# Designing a minibinder against a Lentisphaerota universal stress protein family protein

Target sequence: MPRNLFGRILVVVDGAEPSVAAGNYAVQLAAQCGGELTAIHVVDTATMDYLSHMRILVSEERLEFERDLATSGQRYLEYVRTVGRASGLDVRTVQGKGNLHQTVLKEAETLAVDVIVVGGWSASVLQKDFSSVERQLLMSEARCPVIVVKAK

Starting minibinder: MDIEELIKQVEEFMKNNSPDDQEKYLRAIIQALKWKIKRISDEEEIKILKEMVEILEKILEEVLKQIQ

Here is the predicted structure of the unmutated complex.
Amino acid sequence: MPRNLFGRILVVVDGAEPSVAAGNYAVQLAAQCGGELTAIHVVDTATMDYLSHMRILVSEERLEFERDLATSGQRYLEYVRTVGRASGLDVRTVQGKGNLHQTVLKEAETLAVDVIVVGGWSASVLQKDFSSVERQLLMSEARCPVIVVKAK
Amino acid sequence: MDIEELIKQVEEFMKNNSPDDQEKYLRAIIQALKWKIKRISDEEEIKILKEMVEILEKILEEVLKQIQ
């Protein structure tokens, strides 16, 4: 019997509309293929260091911003869990900190995922989403297929 | 920070970074400024930060054209 190509799915959520579409797609994919879904959010502390260097955020603001990003990330993870529950799926959630693509790839390896699902480009270039370089590094370094889901 | 200081800092980092890194950090700066706008009530400060965001978004659009 062929292995389930979608047996273990990791979806990256970052709060932008493309990642919401990716979350919804990943839930449907897991439900239809009998797979397990993990949703990951990463607080990108590497870019936080840069914002502090440029004095865009002072120390107190940086800590508060990091907290708010983590809280927003938890809301997006809970959204995917709720959508999964409606489809009979118990979605596992993970929130990491660090470099975005490296943290995702480390979790993908730990979970031995079969596929990574990410949001693509939005219709508006100005919406929050994966930077192009982070997406490219994720795709080039992943040891499994990567599905890019376009926002409607 | 004021608009002139922001423009100076952005020009300096653009000179020293690849277009890929330019996109990454511009997105981070814009995200942080939008976060600040939501948390303050001083209308003059909000106006200045919104102008900074508009300038940075135009720069980001130009950077994305170069990456294609």

All structures and binding effects described here are predicted by computation, and none has been measured.

## Step 1: L6F/E23D

L6F/E23D leaves predicted binding about where it starts. In the binder's first helix, F6 reaches target I56 better than leucine does. In the second, the shorter D23 still hydrogen-bonds to the backbone of target S132 but loses glutamate's other contacts with S131 and S132. Gain and loss may cancel, and the starting design stays.

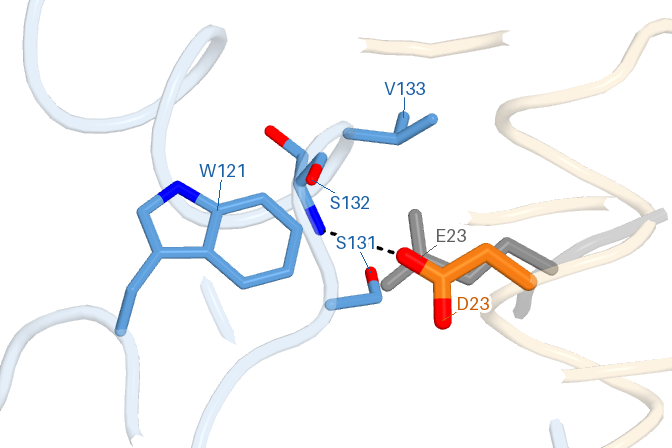
E23D near target S131, S132 and V133, with the old side chain gray, the new one orange and target residues blue. Each close-up shows one of several predicted models, with close polar atoms joined by dashes; only those that persist from model to model count as bonds in the text.

## Step 2: V10I/R39K

The predicted effect of V10I/R39K is positive, making this the best design so far. I10, in the first helix, just grazes target M54, where valine makes no steady contact. K39, in the second, preserves arginine's salt bridges to target E64 and D68. These small differences do not clearly explain the gain.

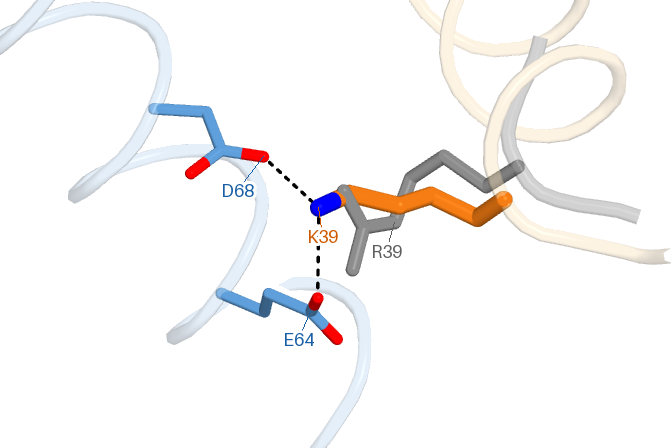
R39K beside target E64 and D68.

## Step 3: F13M/A32V/K36R

With F13M/A32V/K36R, the design is more likely to bind, by the model, and all three mutations are carried forward. M13 takes over phenylalanine's contact with target Y50. V32, in the second helix, rests against target L57 and F65, though it loses alanine's contact with L51.

R36 keeps the salt bridge to target E61, lies against that residue and adds a hydrogen bond to the backbone of target I56. Arginine's broad, charged tip suits such bridging, but no mutation here can be credited alone.

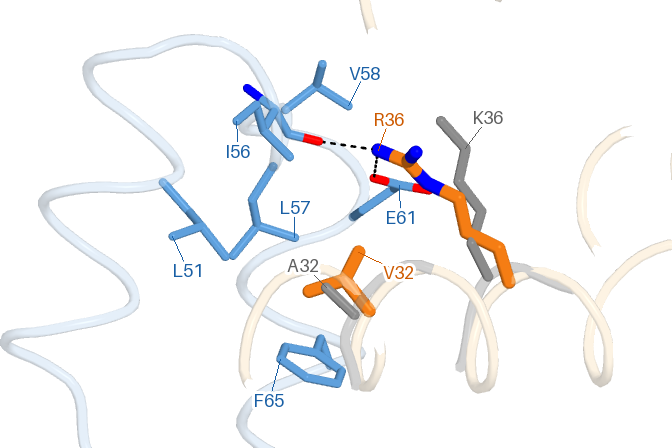
A32V and K36R among target L51, I56, L57, E61 and F65.

## Step 4: E5I/R36L

E5I/R36L has a negative predicted effect and is dropped. Binder position 5 has no steady target contact with either side chain. L36 only brushes target E61, and a hydrocarbon side chain can supply neither the salt bridge nor the hydrogen bond to target I56. Losing arginine is the likelier cause.

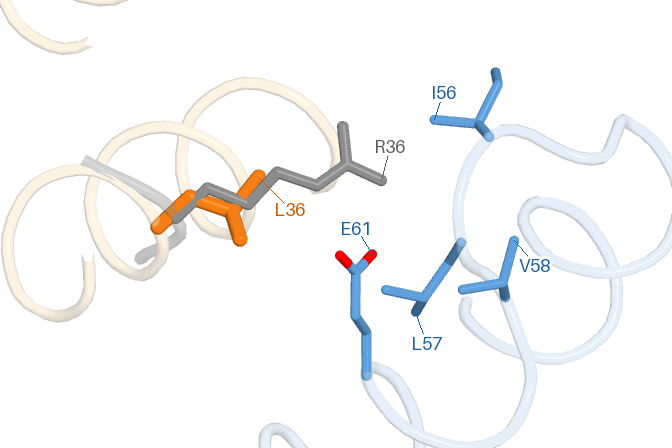
R36L near target I56 and E61.

## Step 5: Q9P/Q31E/E54K

Q9P/Q31E/E54K makes no clear difference to predicted binding, so it is not kept. P9 holds on to target I56 but lets go of M54, while E31 sits more loosely against target F65 than glutamine does. Binder position 54, in the third helix, makes no steady contact before or after.

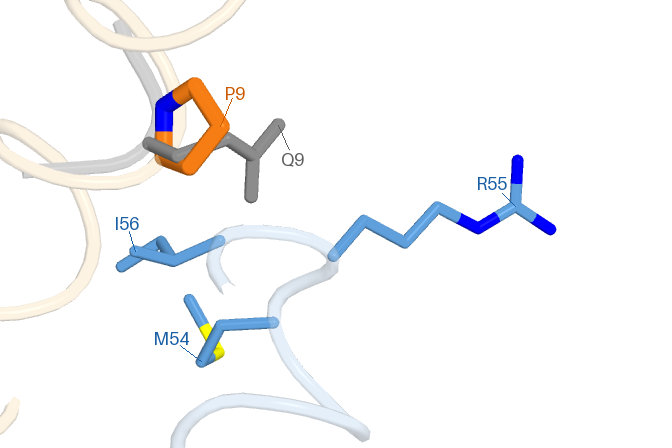
Q9P beside target M54, R55 and I56.

## Step 6: I7M/Q9P/N16E

For I7M/Q9P/N16E the predicted effect is positive, and this becomes the best design so far. Binder position 7 stays off the target, and P9 again retains target I56 without M54. E16, in the first helix, hydrogen-bonds to target Y50 and leans on M54, where asparagine has no steady partner.

Glutamate's extra length plausibly brings it within reach of the tyrosine. Since Q9P also appears in the neutral step 5, N16E is the leading explanation, although it is not tested alone.

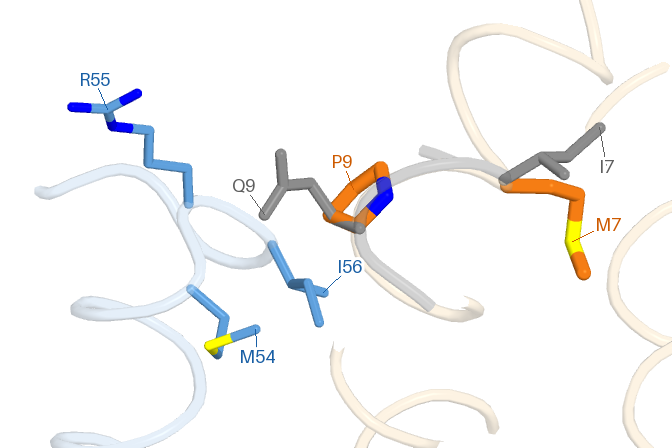
Q9P and I7M, with target M54, R55 and I56.

## Step 7: D2T/D20Y/Q31E

The predicted effect of D2T/D20Y/Q31E is neutral, and the step 6 design stays. Binder position 2 remains away from the target. Y20, in the second helix, meets target V133 just as aspartate does. E31 trades target F65 for K128, an exchange with no evident benefit.

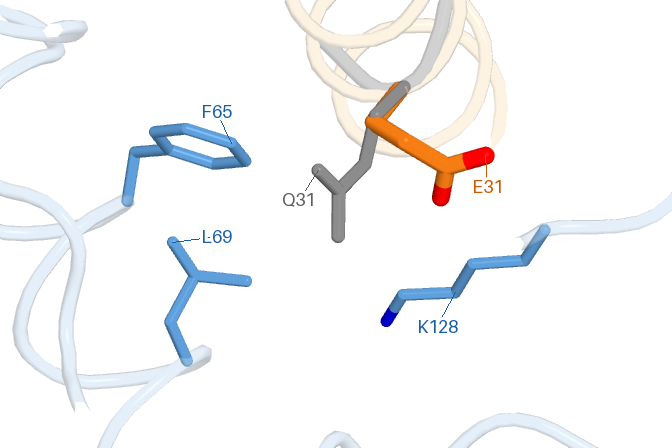
Q31E near target F65, L69 and K128.

## Step 8: D20Y/L64V

By the model, D20Y/L64V is about as likely to bind as the best design so far, and it is set aside. Y20 again touches target V133. In the third helix, V64 maintains leucine's contact with target V125, suggesting that a smaller hydrophobic side chain is enough there.

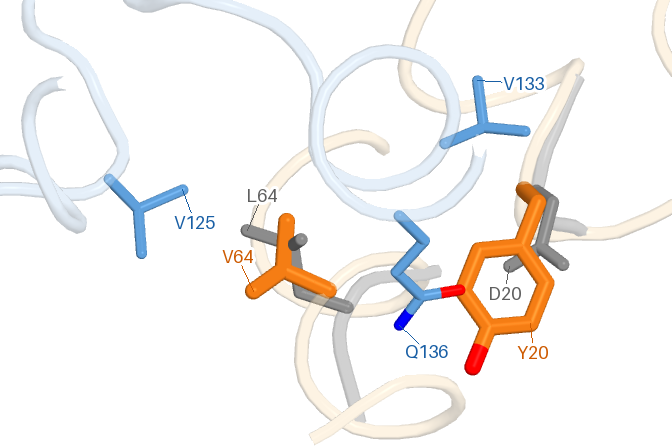
L64V and D20Y with target V125, V133 and Q136.

## Step 9: M13F/E16K/E61I

M13F/E16K/E61I is less likely to bind, by the model, and is discarded. F13 contacts target M54 as well as Y50, and the binder's I61 gains target L126. K16, however, loses glutamate's hydrogen bond to Y50 and its contact with M54. Lysine cannot accept a hydrogen bond from the tyrosine, which may outweigh the added hydrophobic contacts, though reversing F13M could also contribute.

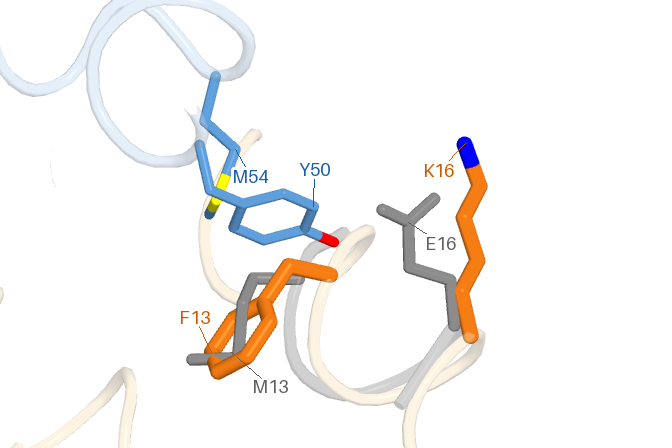
M13F and E16K beside target Y50 and M54.

## Step 10: S18D/L64V

S18D/L64V leaves the prediction essentially unchanged and is not adopted. Binder position 18, in the loop after the first helix, has no steady target partner as serine or aspartate. V64 once more substitutes for leucine against target V125.

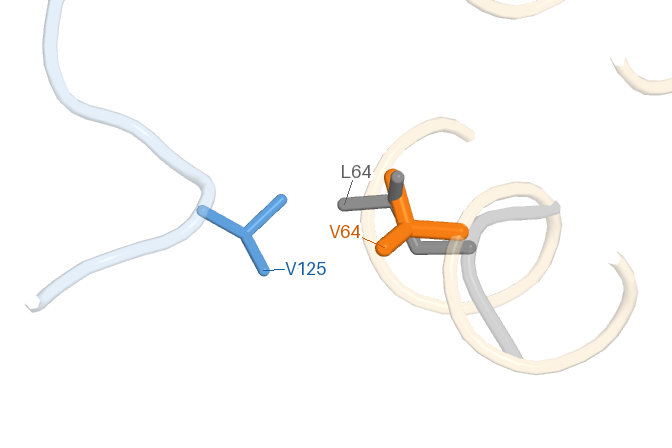
L64V against target V125.

## Step 11: W35R/E61Q

The predicted effect of W35R/E61Q is negative, so neither mutation stays. From the second helix, W35 spreads across target E61, E64 and F65 and hydrogen-bonds to D68. Arginine keeps F65 and forms a salt bridge with D68, but gives up E61 and E64 and brings positive charge close to target K128.

The binder's own position 61 only skims target V125 either way. The loss therefore probably comes from removing the broad tryptophan ring, perhaps compounded by charge repulsion.

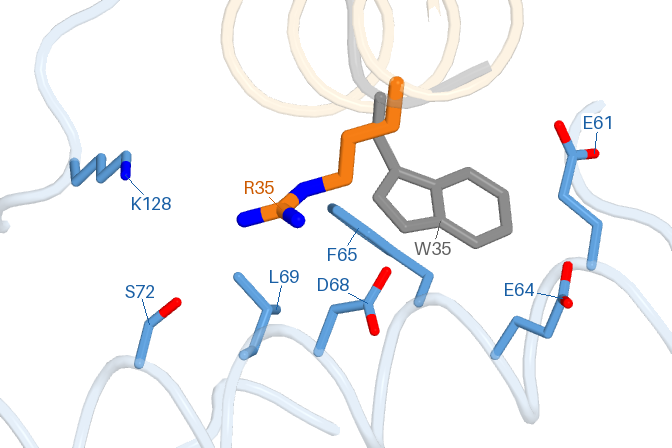
W35R among target E61, E64, F65, D68 and K128.

## Step 12: A28T/K39R

A28T/K39R has a neutral predicted effect and is not carried forward. T28, in the second helix, fits more closely against target T47 and L51 than alanine. R39 keeps the salt bridges to target E64 and D68, while binder R36 loses its hydrogen bond to target I56. Together with step 2, this suggests that lysine and arginine can both serve at position 39.

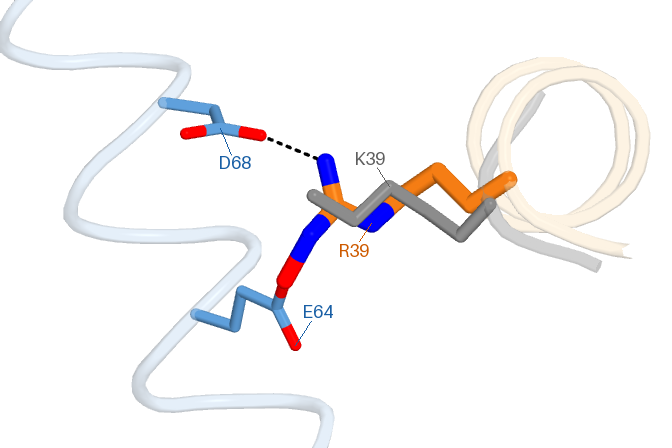
K39R facing target E64 and D68.

## Step 13: D20Q/K34Q

With D20Q/K34Q, predicted binding holds level, and the best design so far stands. Q20 contacts target V133 as aspartate does, so negative charge seems unnecessary there. Binder position 34 lies in the second helix but makes no steady target contact in either form.

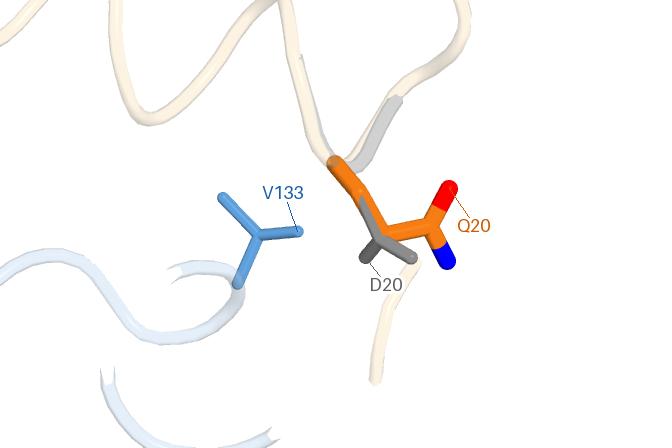
D20Q next to target V133.

## Step 14: Y25I/K39H

Y25I/K39H makes the design less likely to bind, by the model, and is rejected. I25, in the second helix, keeps target Y50 but loses tyrosine's contact with T47, and binder E16 slips away from target Y50 and M54. H39, shorter than lysine and mostly uncharged at neutral pH, forms no salt bridge with target E64 or D68. Either mutation could account for the decline.

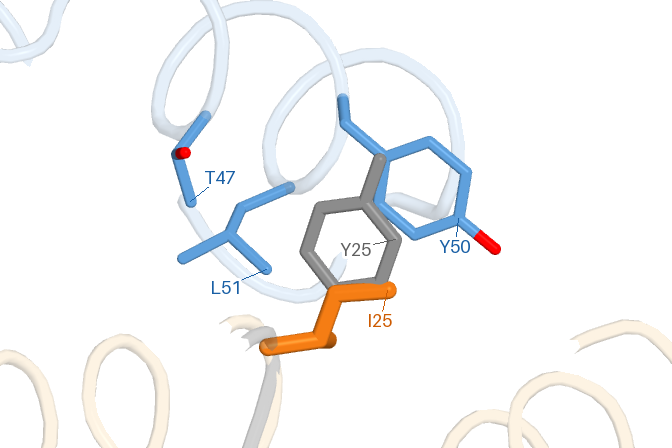
Y25I near target T47, Y50 and L51.

## Step 15: D20Y/L64V/Q68N

D20Y/L64V/Q68N brings no clear predicted change and is left behind. Y20 and V64 preserve the contacts with target V133 and V125, respectively. At the binder's C-terminus, N68 makes only a glancing new contact with target W121.

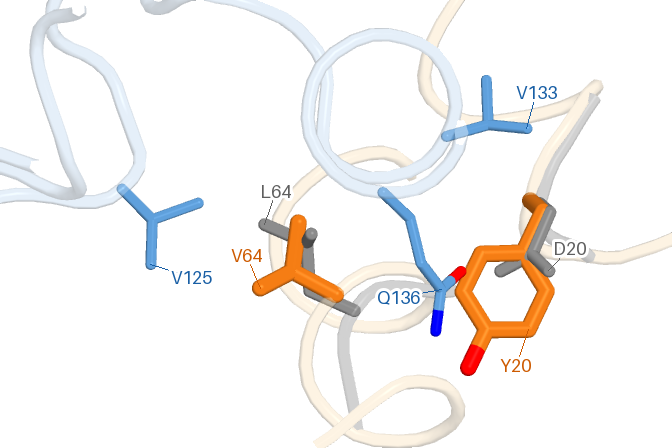
D20Y and L64V near target V125, V133 and Q136.

## Step 16: Y25R/R36Y/K39R

For Y25R/R36Y/K39R the predicted effect is strongly negative, and the mutations are dropped. R25 loses target T47, and the binder's first helix loosens: P9 leaves target I56, M13 leaves Y50, and E16 loses its hydrogen bond to Y50. Y36 hydrogen-bonds to target E61 and the I56 backbone but cannot form a salt bridge. R39 pairs with target E64 but not D68.

Since K39R is tolerated in step 12, suspicion falls on positions 25 and 36. Both designs lacking Y25 also lose the E16 hydrogen bond, hinting that this ring helps organize the contacts around target Y50.

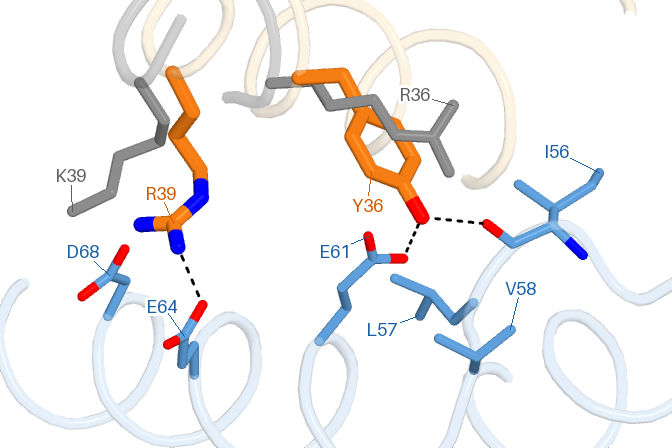
R36Y and K39R with target I56, E61, E64 and D68.

## Step 17: E23T/Q31W/L60D

By the model, E23T/Q31W/L60D is less likely to bind, so it is not retained. W31 adds target L69 to the existing F65 contact. But the short T23 loses all of glutamate's hydrogen bonding to target S132, and neighboring binder K24 loses its close fit against target V133 and E134. D60, in the third helix, puts a charge at the edge of hydrophobic target L126. Either E23T or L60D could plausibly outweigh the extra contact.

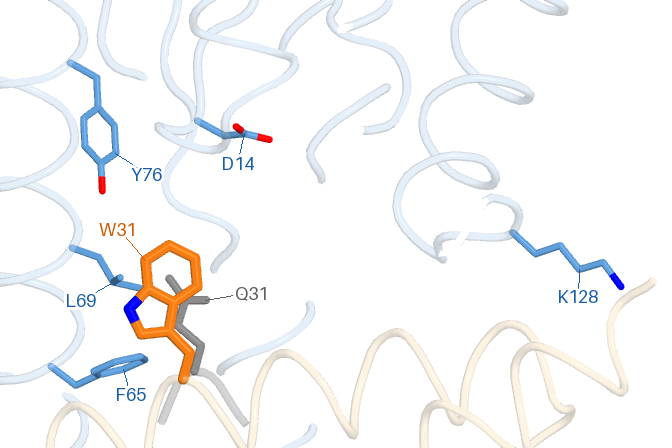
Q31W near target F65, L69 and K128.

## Step 18: E16Q/D20Y/I40S

The predicted effect of E16Q/D20Y/I40S is neutral, leaving the best design so far in place. Q16 reproduces glutamate's hydrogen bond to target Y50 and its contact with M54, suggesting that reach and hydrogen bonding matter more than charge. Y20 stays on target V133, and binder loop position 40 has no steady contact either way.

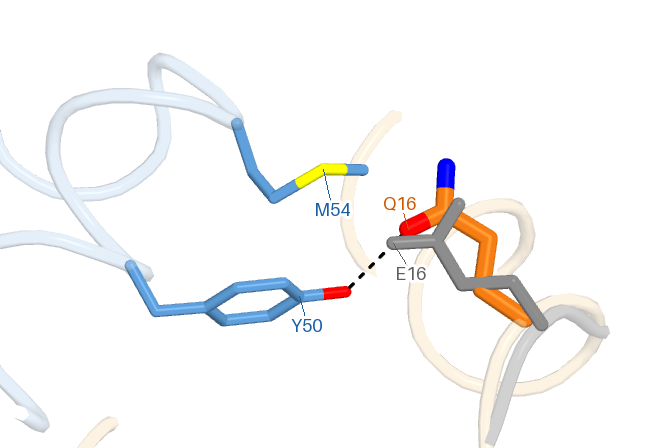
E16Q beside target Y50 and M54.

## The final design

The best design overall comes from step 6 and carries I7M/Q9P/V10I/F13M/N16E/A32V/K36R/R39K. By the model, it is far more likely to bind than the starting design, and its interface is predicted with confidence.

Final sequence: MDIEELMKPIEEMMKENSPDDQEKYLRAIIQVLKWRIKKISDEEEIKILKEMVEILEKILEEVLKQIQ

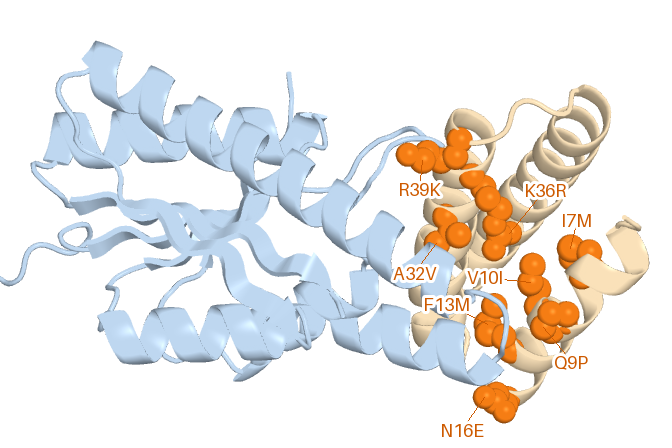
The whole final complex, with the target pale blue, the binder pale orange and side chains that differ from the start as orange spheres.

## What this target wants from a binder

The predictions favor a second helix that combines hydrophobic contact with well-placed charges. Binder I29 and V32 cover target L51, I56, L57 and F65, with the broad ring of W35 alongside. Arginine at 36 and lysine or arginine at 39 complement the acidic target residues E61, E64 and D68.

Around target Y50, the predictions favor tyrosine at binder position 25 and a long hydrogen-bond acceptor, glutamate or glutamine, at 16. Binder position 23 appears to need an acidic side chain that reaches target S132. Binder K24 and R27 pair with target E134 and D129, though neither is ever mutated. Position 20 tolerates aspartate, glutamine or tyrosine, and position 64 accepts leucine or valine.

Most of these preferences are inferred from combined mutations. With that caution, the predictions argue against removing the positive charge at binder positions 36 or 39, replacing the rings at 25 or 35, and putting lysine at 16 or threonine at 23. Extra hydrophobic contact elsewhere does not rescue predicted binding in the designs that lose these interactions.